The target is an XRE family transcriptional regulator, and the sequence shown may be just one domain of it.

Target: MDSASELRERVKTMRRSAMAAALRNINLHVFKSKASAKQLSEYVADRLEVEPIEVRLWLIGEGVPESHVAGLLAVLNENSVWARHQLLPSERLAKAYEEDLYA
Starting binder, the first baseline: MDELEKIISGSGGDKSMSQLIDEFFKLLWEDFLKKYEKMDLKKKIKVVKKFRKLLKGFKEEGVKSPVLDEVMEKAKELEEEAKKAA

A model of the two together, with the target as the first chain:
Amino acid sequence: MDSASELRERVKTMRRSAMAAALRNINLHVFKSKASAKQLSEYVADRLEVEPIEVRLWLIGEGVPESHVAGLLAVLNENSVWARHQLLPSERLAKAYEEDLYA
Amino acid sequence: MDELEKIISGSGGDKSMSQLIDEFFKLLWEDFLKKYEKMDLKKKIKVVKKFRKLLKGFKEEGVKSPVLDEVMEKAKELEEEAKKAA
């Protein structure tokens, strides 16, 4: 396996882990750690105006898409202090490594 | 449903976010160095400057990692070495 492919898989793993941490944070602060994964998916989906299946796919896929980062941060920051980097890594920085560095 | 609950809970020995971040930068450094060592001097100077900019970008986003700090220091040393050889 080449190192670029391994780096891409690490980025996806980090983004999935960040999405899971975001849901845990919401569960803690909004639901007193009593919500199911289904309830968390539905809550976030309602707030972001997406379908619950999309939220679940983020959790097993590549984390929150760039188009929804600001929305998810707004939800998190109602009860916490989250910065953009905590949903890391940024697609822009990962893309710069792949496209710009060795050109 | 149990798979999603498990993923969200993080139970079962999953690596921490801090650990994942450290491992990412270790891999990034290993990949960079492997390619860098094969470059001629002119390319080395150009590429290491770009690599340092990339690392600074991660820090500017607020990423905290001892490994990132180590890689930034090593990259600075590589740039200094390449400029002296020029």

Everything below, structures and binding outcomes alike, is estimated by computation from predicted interfaces, and none of it has been measured.

When E79K is introduced into the baseline, binding to the target is predicted to stay essentially unchanged. Residue 79 is on the binder's last helix, and neither the original glutamate nor the new lysine has a lasting contact with the target. The mutation flips a charge, but probably too far from the target to matter. The baseline stays as it was.

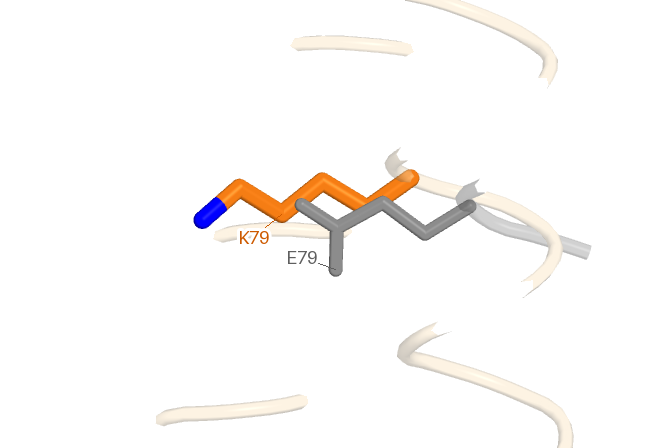
Close-up of E79K, with the old side chain in gray and the new one in orange; target residues are colored blue in these views, but none is close enough to be drawn here. Here and below, any dashes link polar atoms that lie close in one sampled model; the text goes by what most predictions agree on, which may be fewer bonds.

For the I8R + K35Q variant, the predicted strength of binding shrinks. In the baseline, the binder's Ile8, on helix 1, sits against the target's Leu23, Arg24, Ala37, Leu40 and Leu59, and its backbone hydrogen-bonds to Arg24. Lys35, on helix 2, rests on the target's Tyr102. With both mutations in, the model no longer places the binder reliably. A likely reason is that I8R puts a positive charge into a mostly greasy pocket that already contains an arginine. K35Q came along with it, so its share is unknown. Neither mutation is kept.

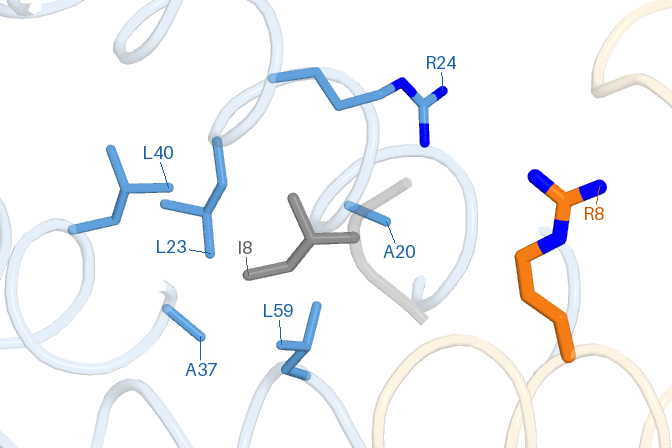
Close-up of I8R, with the variant laid onto the earlier design's pose, near the target's Ala20, Leu23, Arg24, Ala37, Leu40 and Leu59.

According to the prediction, the F24Y + K64S variant binds the target better than the baseline. Position 24 is on helix 2, and both the old phenylalanine and the new tyrosine pack against the target's Leu7, Val11 and Met14. Position 64, in a loop, has no lasting contact before or after. Tyrosine keeps the aromatic ring and adds a hydroxyl, which may suit a site with polar groups near its edge, but the contacts at these two positions don't show a clear cause for the gain. Both mutations go into the new baseline.

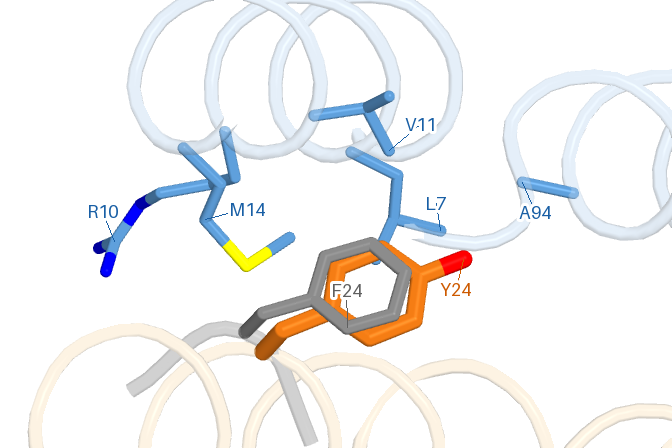
Close-up of F24Y, with the target's Leu7, Arg10, Val11, Met14 and Ala94.

Taken alone, the L20I variant may well bind the target less tightly than the baseline. Leu20 is on helix 2, where it packs against the target's Met14. With isoleucine there, the predicted pose is no longer dependable. The two side chains are equally greasy and the same size, so the difference presumably lies in shape: isoleucine branches right next to the backbone. Leucine stays.

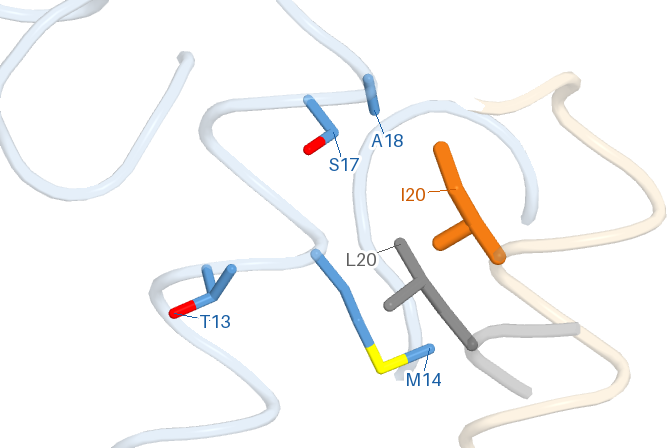
Close-up of L20I, with the target's Thr13, Met14, Ser17 and Ala18.

Model says S9H + L54R weakens the interface with the target, and by a wide margin. Ser9, on helix 1, has only a marginal contact with the target's Arg24. Leu54, on helix 3, packs against the target's Leu93 and Tyr97. The variant gives no trustworthy pose, so there are no new contacts to read. The likelier culprit is a charged arginine replacing a leucine against a greasy surface, though the pair can't be separated here. The baseline carries on without either.

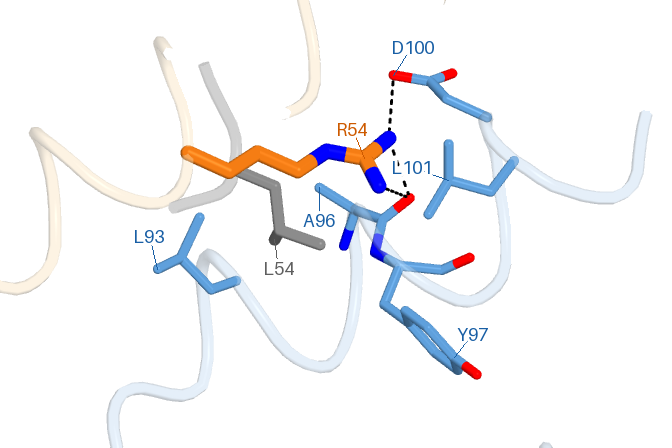
Close-up of L54R, with the target's Leu93, Ala96, Tyr97, Asp100 and Leu101.

Following K50M + L54E, this binder is predicted to bind the target far more weakly. Both positions are on helix 3. In the baseline, Lys50 forms a salt bridge with the target's Asp100, hydrogen-bonds to that residue's backbone and packs on Leu101, while Leu54 again covers Leu93 and Tyr97. The variant loses any reliable placement. Methionine can't replace lysine's charge, and glutamate brings a charge to a greasy spot, so either change could plausibly hurt. Both are dropped.

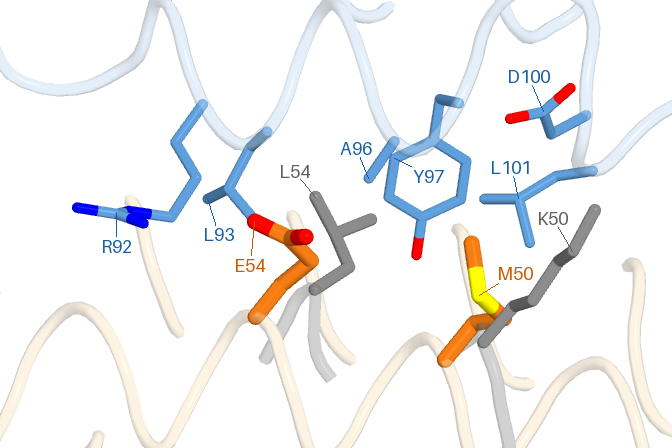
Close-up of K50M and L54E, with the target's Arg92, Leu93, Ala96, Tyr97, Asp100 and Leu101.

When E61R is introduced into the baseline, binding to the target is predicted to be badly weakened. Glu61 sits near the end of helix 3, where it hydrogen-bonds to the target's Ser90 and packs on Leu93. Arginine in its place leaves the model without a confident arrangement. Since this is a single mutation, the loss belongs to it, and the reversal of charge is the most obvious suspect. Glutamate remains.

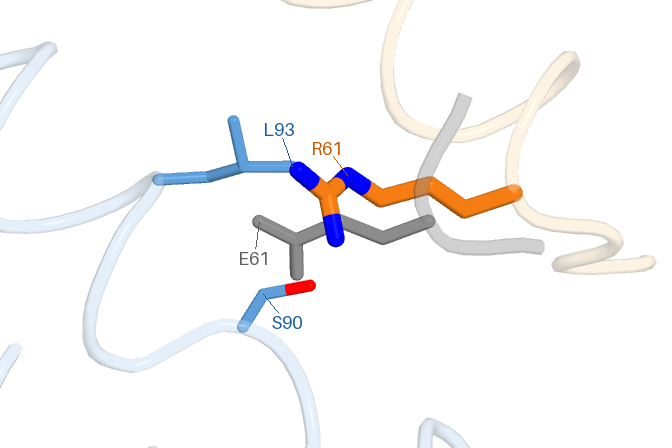
Close-up of E61R, with the target's Ser90 and Leu93.

For the E23V variant, the predicted strength of binding shrinks. Glu23, on helix 2, forms a salt bridge with the target's Arg10 in the baseline. Valine has no charge to offer that arginine, which probably accounts for at least part of the loss, and the variant's pose can't be trusted enough to say more. The baseline is unchanged.

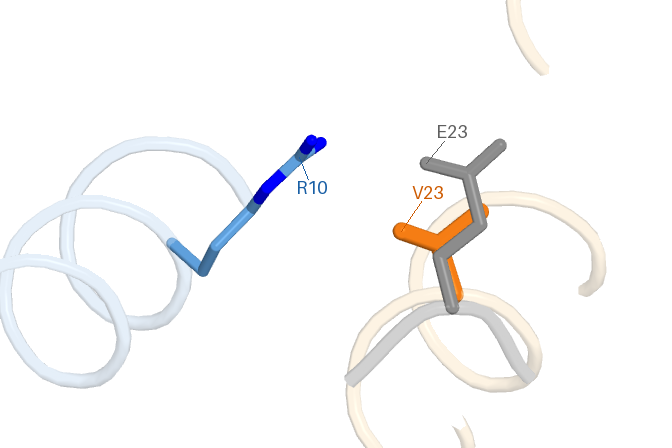
Close-up of E23V, with the target's Arg10.

According to the prediction, the F58Y variant binds the target better than the baseline. Position 58 is on helix 3. Phenylalanine there packs on the target's Ser90 and Leu93, while tyrosine is seen only against Leu93. Elsewhere, the binder's Asp31 now packs on the target's Tyr97, Phe32's backbone hydrogen-bonds to Tyr97, and Leu54 reaches Ala96, while Lys50 loses its hydrogen bond to the backbone of Asp100. The direct contacts at 58 don't explain the gain, so it may come from these small shifts. F58Y joins the baseline.

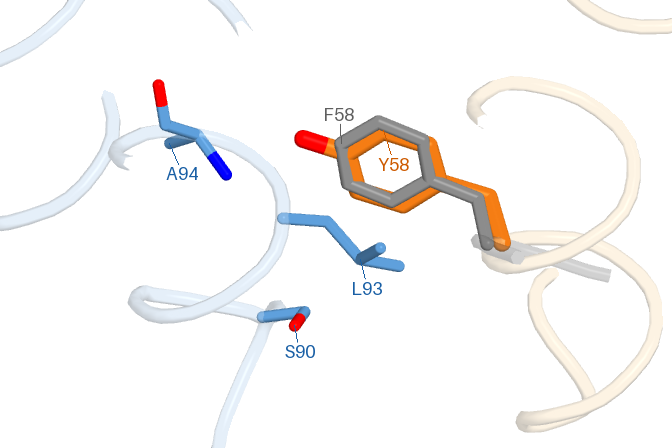
Close-up of F58Y, with the target's Ser90, Leu93 and Ala94.

Taken alone, the V63Q variant may well bind the target more tightly than the baseline. Position 63 is in the loop after helix 3, where valine only grazes the target's His85. Glutamine both packs on His85 and hydrogen-bonds to it, a sensible match between two polar side chains. The binder's Met17, Tyr24 and Phe25 also pick up contacts with the target's Pro89, Ser90 and Leu93 respectively, although Glu61 gives up its hydrogen bond to Ser90. V63Q is carried forward.

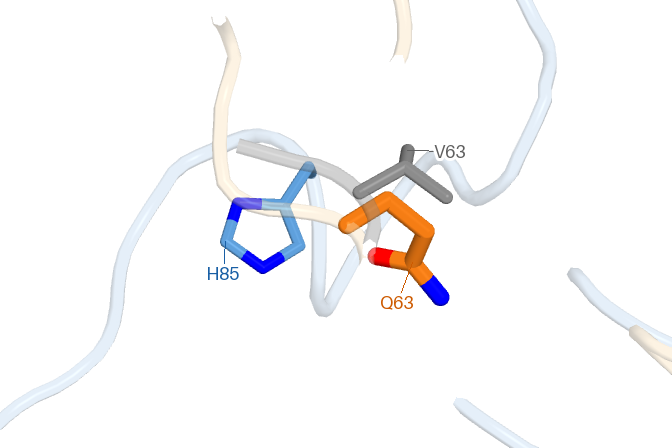
Close-up of V63Q, with the target's His85.

Model says F25H + L27W strengthens the interface with the target. Both positions are on helix 2. Phe25 was packing on the target's Leu93, and His25 has no lasting contact. Leu27 was covering Glu6, Leu7 and Arg10; Trp27 keeps all three, adds Ser3 and hydrogen-bonds to Glu6. Tryptophan's larger surface is a plausible source of the gain, but the two mutations aren't separated. Tyr24 also gains a hydrogen bond to the target's Ser90, while Glu23 loses its salt bridge with Arg10. Both mutations enter the baseline.

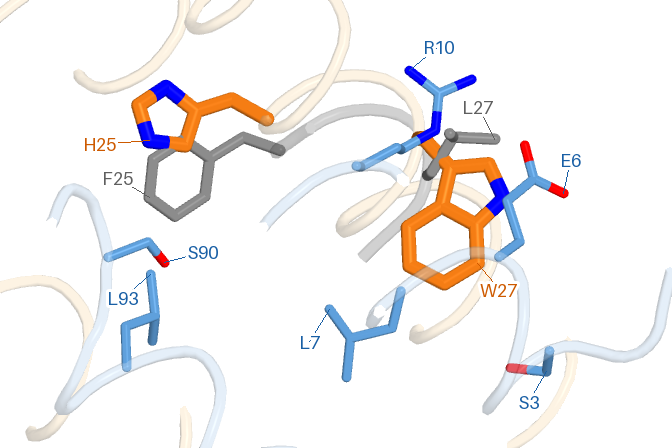
Close-up of F25H and L27W, with the target's Ser3, Glu6, Leu7, Arg10, Ser90 and Leu93.

Following D31E + F32P, this binder is predicted to bind the target far more weakly. In the baseline, Asp31 on helix 2 hydrogen-bonds to the target's Ser3 and Tyr97. Next to it, Phe32 packs on Tyr97, Leu101 and Tyr102, and its backbone hydrogen-bonds to Tyr97. The variant has no reliable pose. Proline removes the aromatic ring and fits poorly within a helix, so it's the more likely cause, but D31E isn't cleared. The baseline keeps Asp31 and Phe32.

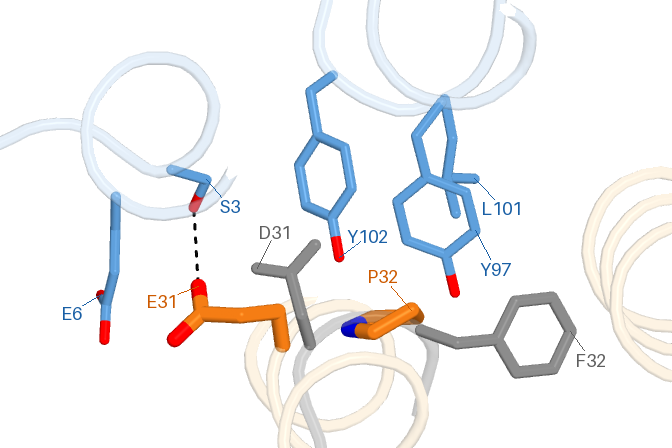
Close-up of D31E and F32P, with the target's Ser3, Glu6, Tyr97, Leu101 and Tyr102.

When E23Q + Y24V is introduced into the baseline, binding to the target is predicted to drop sharply. At 23, on helix 2, the glutamate and the glutamine both sit only marginally near the target's Arg10. At 24, valine keeps contact with Arg10 and Met14 but loses Leu7, Ser90 and the hydrogen bond to Ser90. The binder's Phe32 and Phe51 also come away from the target's Tyr97. Valine is smaller than tyrosine and has no hydroxyl, which fits the loss, though E23Q may contribute. Neither is kept.

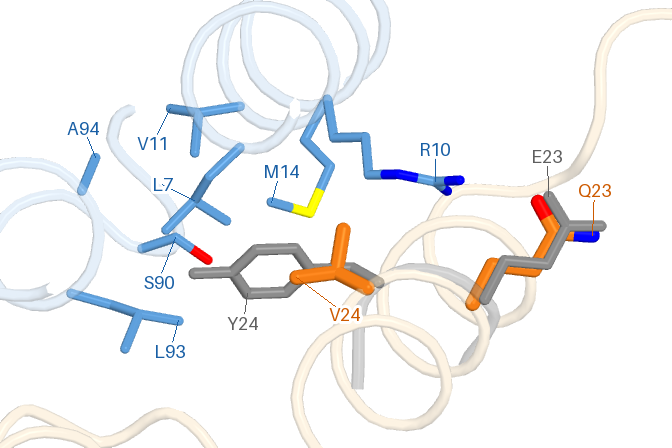
Close-up of E23Q and Y24V, with the target's Leu7, Arg10, Val11, Met14, Ser90, Leu93 and Ala94.

For the E5D + I21K variant, the predicted strength of binding grows. Position 5 is on helix 1, where the shorter aspartate keeps the hydrogen bond to the backbone of the target's Ala37 but no longer packs on Ser36 and Ala37. Position 21, on helix 2, is at the fringe: isoleucine skims Met14, and lysine skims Met14 and Pro89. Tyr24 regains Val11, and Gln63 now hydrogen-bonds to the backbone of Ser90. None of this clearly explains the gain, or says which mutation matters. Both become part of the baseline.

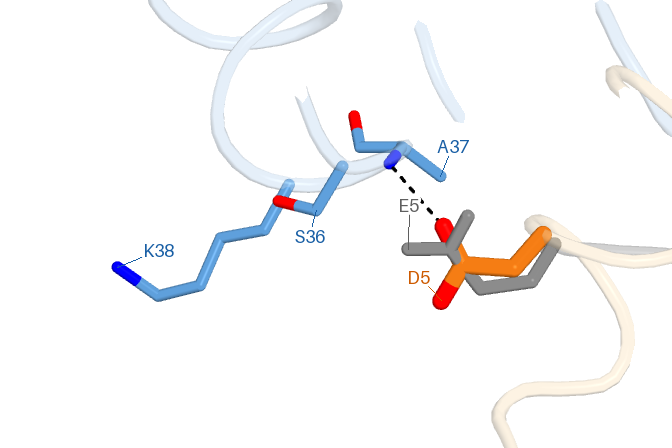
Close-up of E5D, with the target's Ser36, Ala37 and Lys38.

According to the prediction, the Y58M variant binds the target far worse than the baseline. Tyr58, on helix 3, now packs on both Ser90 and Leu93 of the target, and methionine keeps only Leu93. Further away, Tyr24 loses its hydrogen bond to Ser90, and Phe32 loses both its packing and its backbone hydrogen bond to Tyr97. Gln63 gains Pro89, which doesn't make up for it. Methionine is greasy enough for Leu93 but has neither ring nor hydroxyl, which probably matters here. Tyrosine stays.

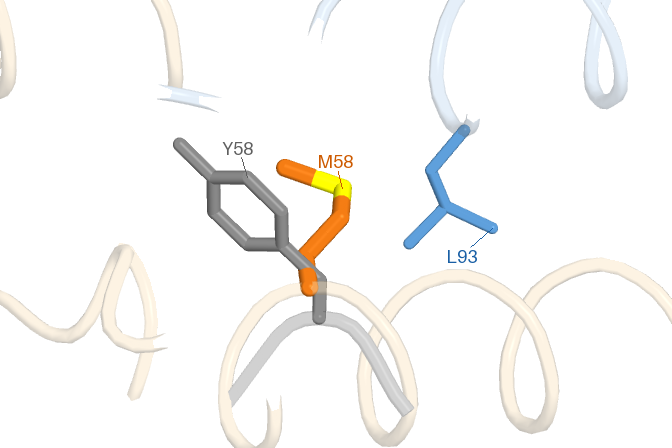
Close-up of Y58M, with the old binder laid onto the new pose, beside the target's Leu93.

Model says Y24Q + K46F weakens the interface with the target. Gln24 keeps the hydrogen bond to the target's Ser90 and still packs on Leu7 and Met14, but loses its packing on Arg10, Val11 and Ser90. Position 46, on helix 3, has only a marginal contact with Ala103 either way. Phe32 again loses its backbone hydrogen bond to Tyr97, along with its packing there and on Leu101. Glutamine offers polarity without an aromatic ring, which may be why it falls short, though K46F can't be ruled out. Both are discarded.

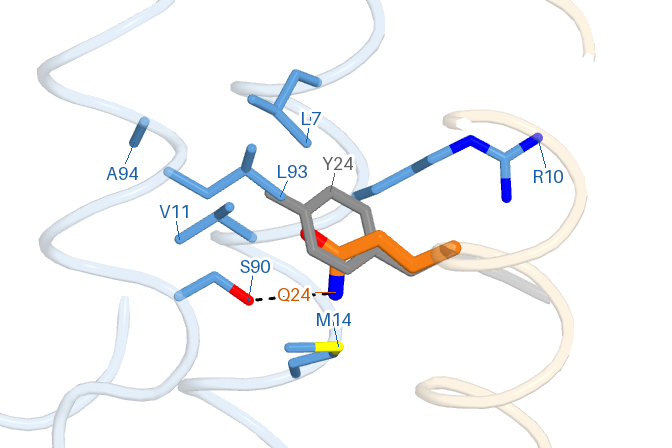
Close-up of Y24Q, with the target's Leu7, Arg10, Val11, Met14, Ser90, Leu93 and Ala94.

That leaves the baseline from E5D + I21K as the best design overall, predicted to bind far better than the starting binder. It carries E5D, I21K, F24Y, F25H, L27W, F58Y, V63Q and K64S.

Final binder: MDELDKIISGSGGDKSMSQLKDEYHKWLWEDFLKKYEKMDLKKKIKVVKKFRKLLKGYKEEGQSSPVLDEVMEKAKELEEEAKKAA

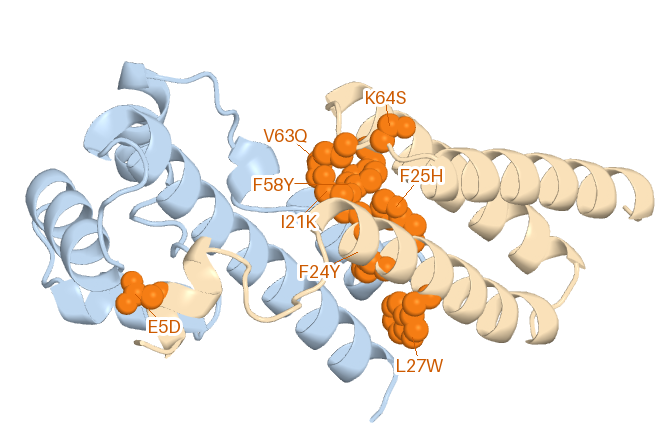
The whole final complex, with the target in pale blue, the binder in pale orange and the side chains that differ from the start shown as orange spheres.

So what does this target want from a binder? The predictions favor three helices that each do a different job.

On helix 1, keep a greasy side chain at 8 for the pocket around the target's Leu23, Leu40 and Leu59; arginine there did badly, though alongside K35Q. An acid at 5 can hold the backbone of Ala37.

On helix 2, keep leucine at 20, since even isoleucine costs binding. Position 24 favors tyrosine, which combines a ring for Leu7, Val11 and Met14 with a hydroxyl near Ser90. Phenylalanine, valine and glutamine all rank lower, though each comparison included a second mutation. Tryptophan at 27 looks useful for covering Ser3 through Arg10, with the caveat that it arrived with F25H. Keep Asp31 and Phe32 for Tyr97 and its neighbors, and keep proline out of that stretch. Glutamate at 23 beats valine, but its salt bridge with Arg10 isn't essential, because a later, better design lost it.

On helix 3, position 54 should stay greasy to sit against Leu93; both charged replacements failed badly, each with a partner mutation. Lysine at 50 suits the acidic Asp100 region. Tyrosine at 58 has the cleanest support, beating both phenylalanine and methionine in single swaps. Glutamate at 61 should keep its negative charge, which in the final model pairs with the target's Arg92. Just beyond, glutamine at 63 reaches His85 and Ser90 where valine could not.

In short, the predictions favor aromatic and greasy side chains over the middle of the site and well-matched polar ones at its edges. Avoid burying charge against Leu93 or in the Ile8 pocket, and don't expect much from positions like 79 that never touch the target.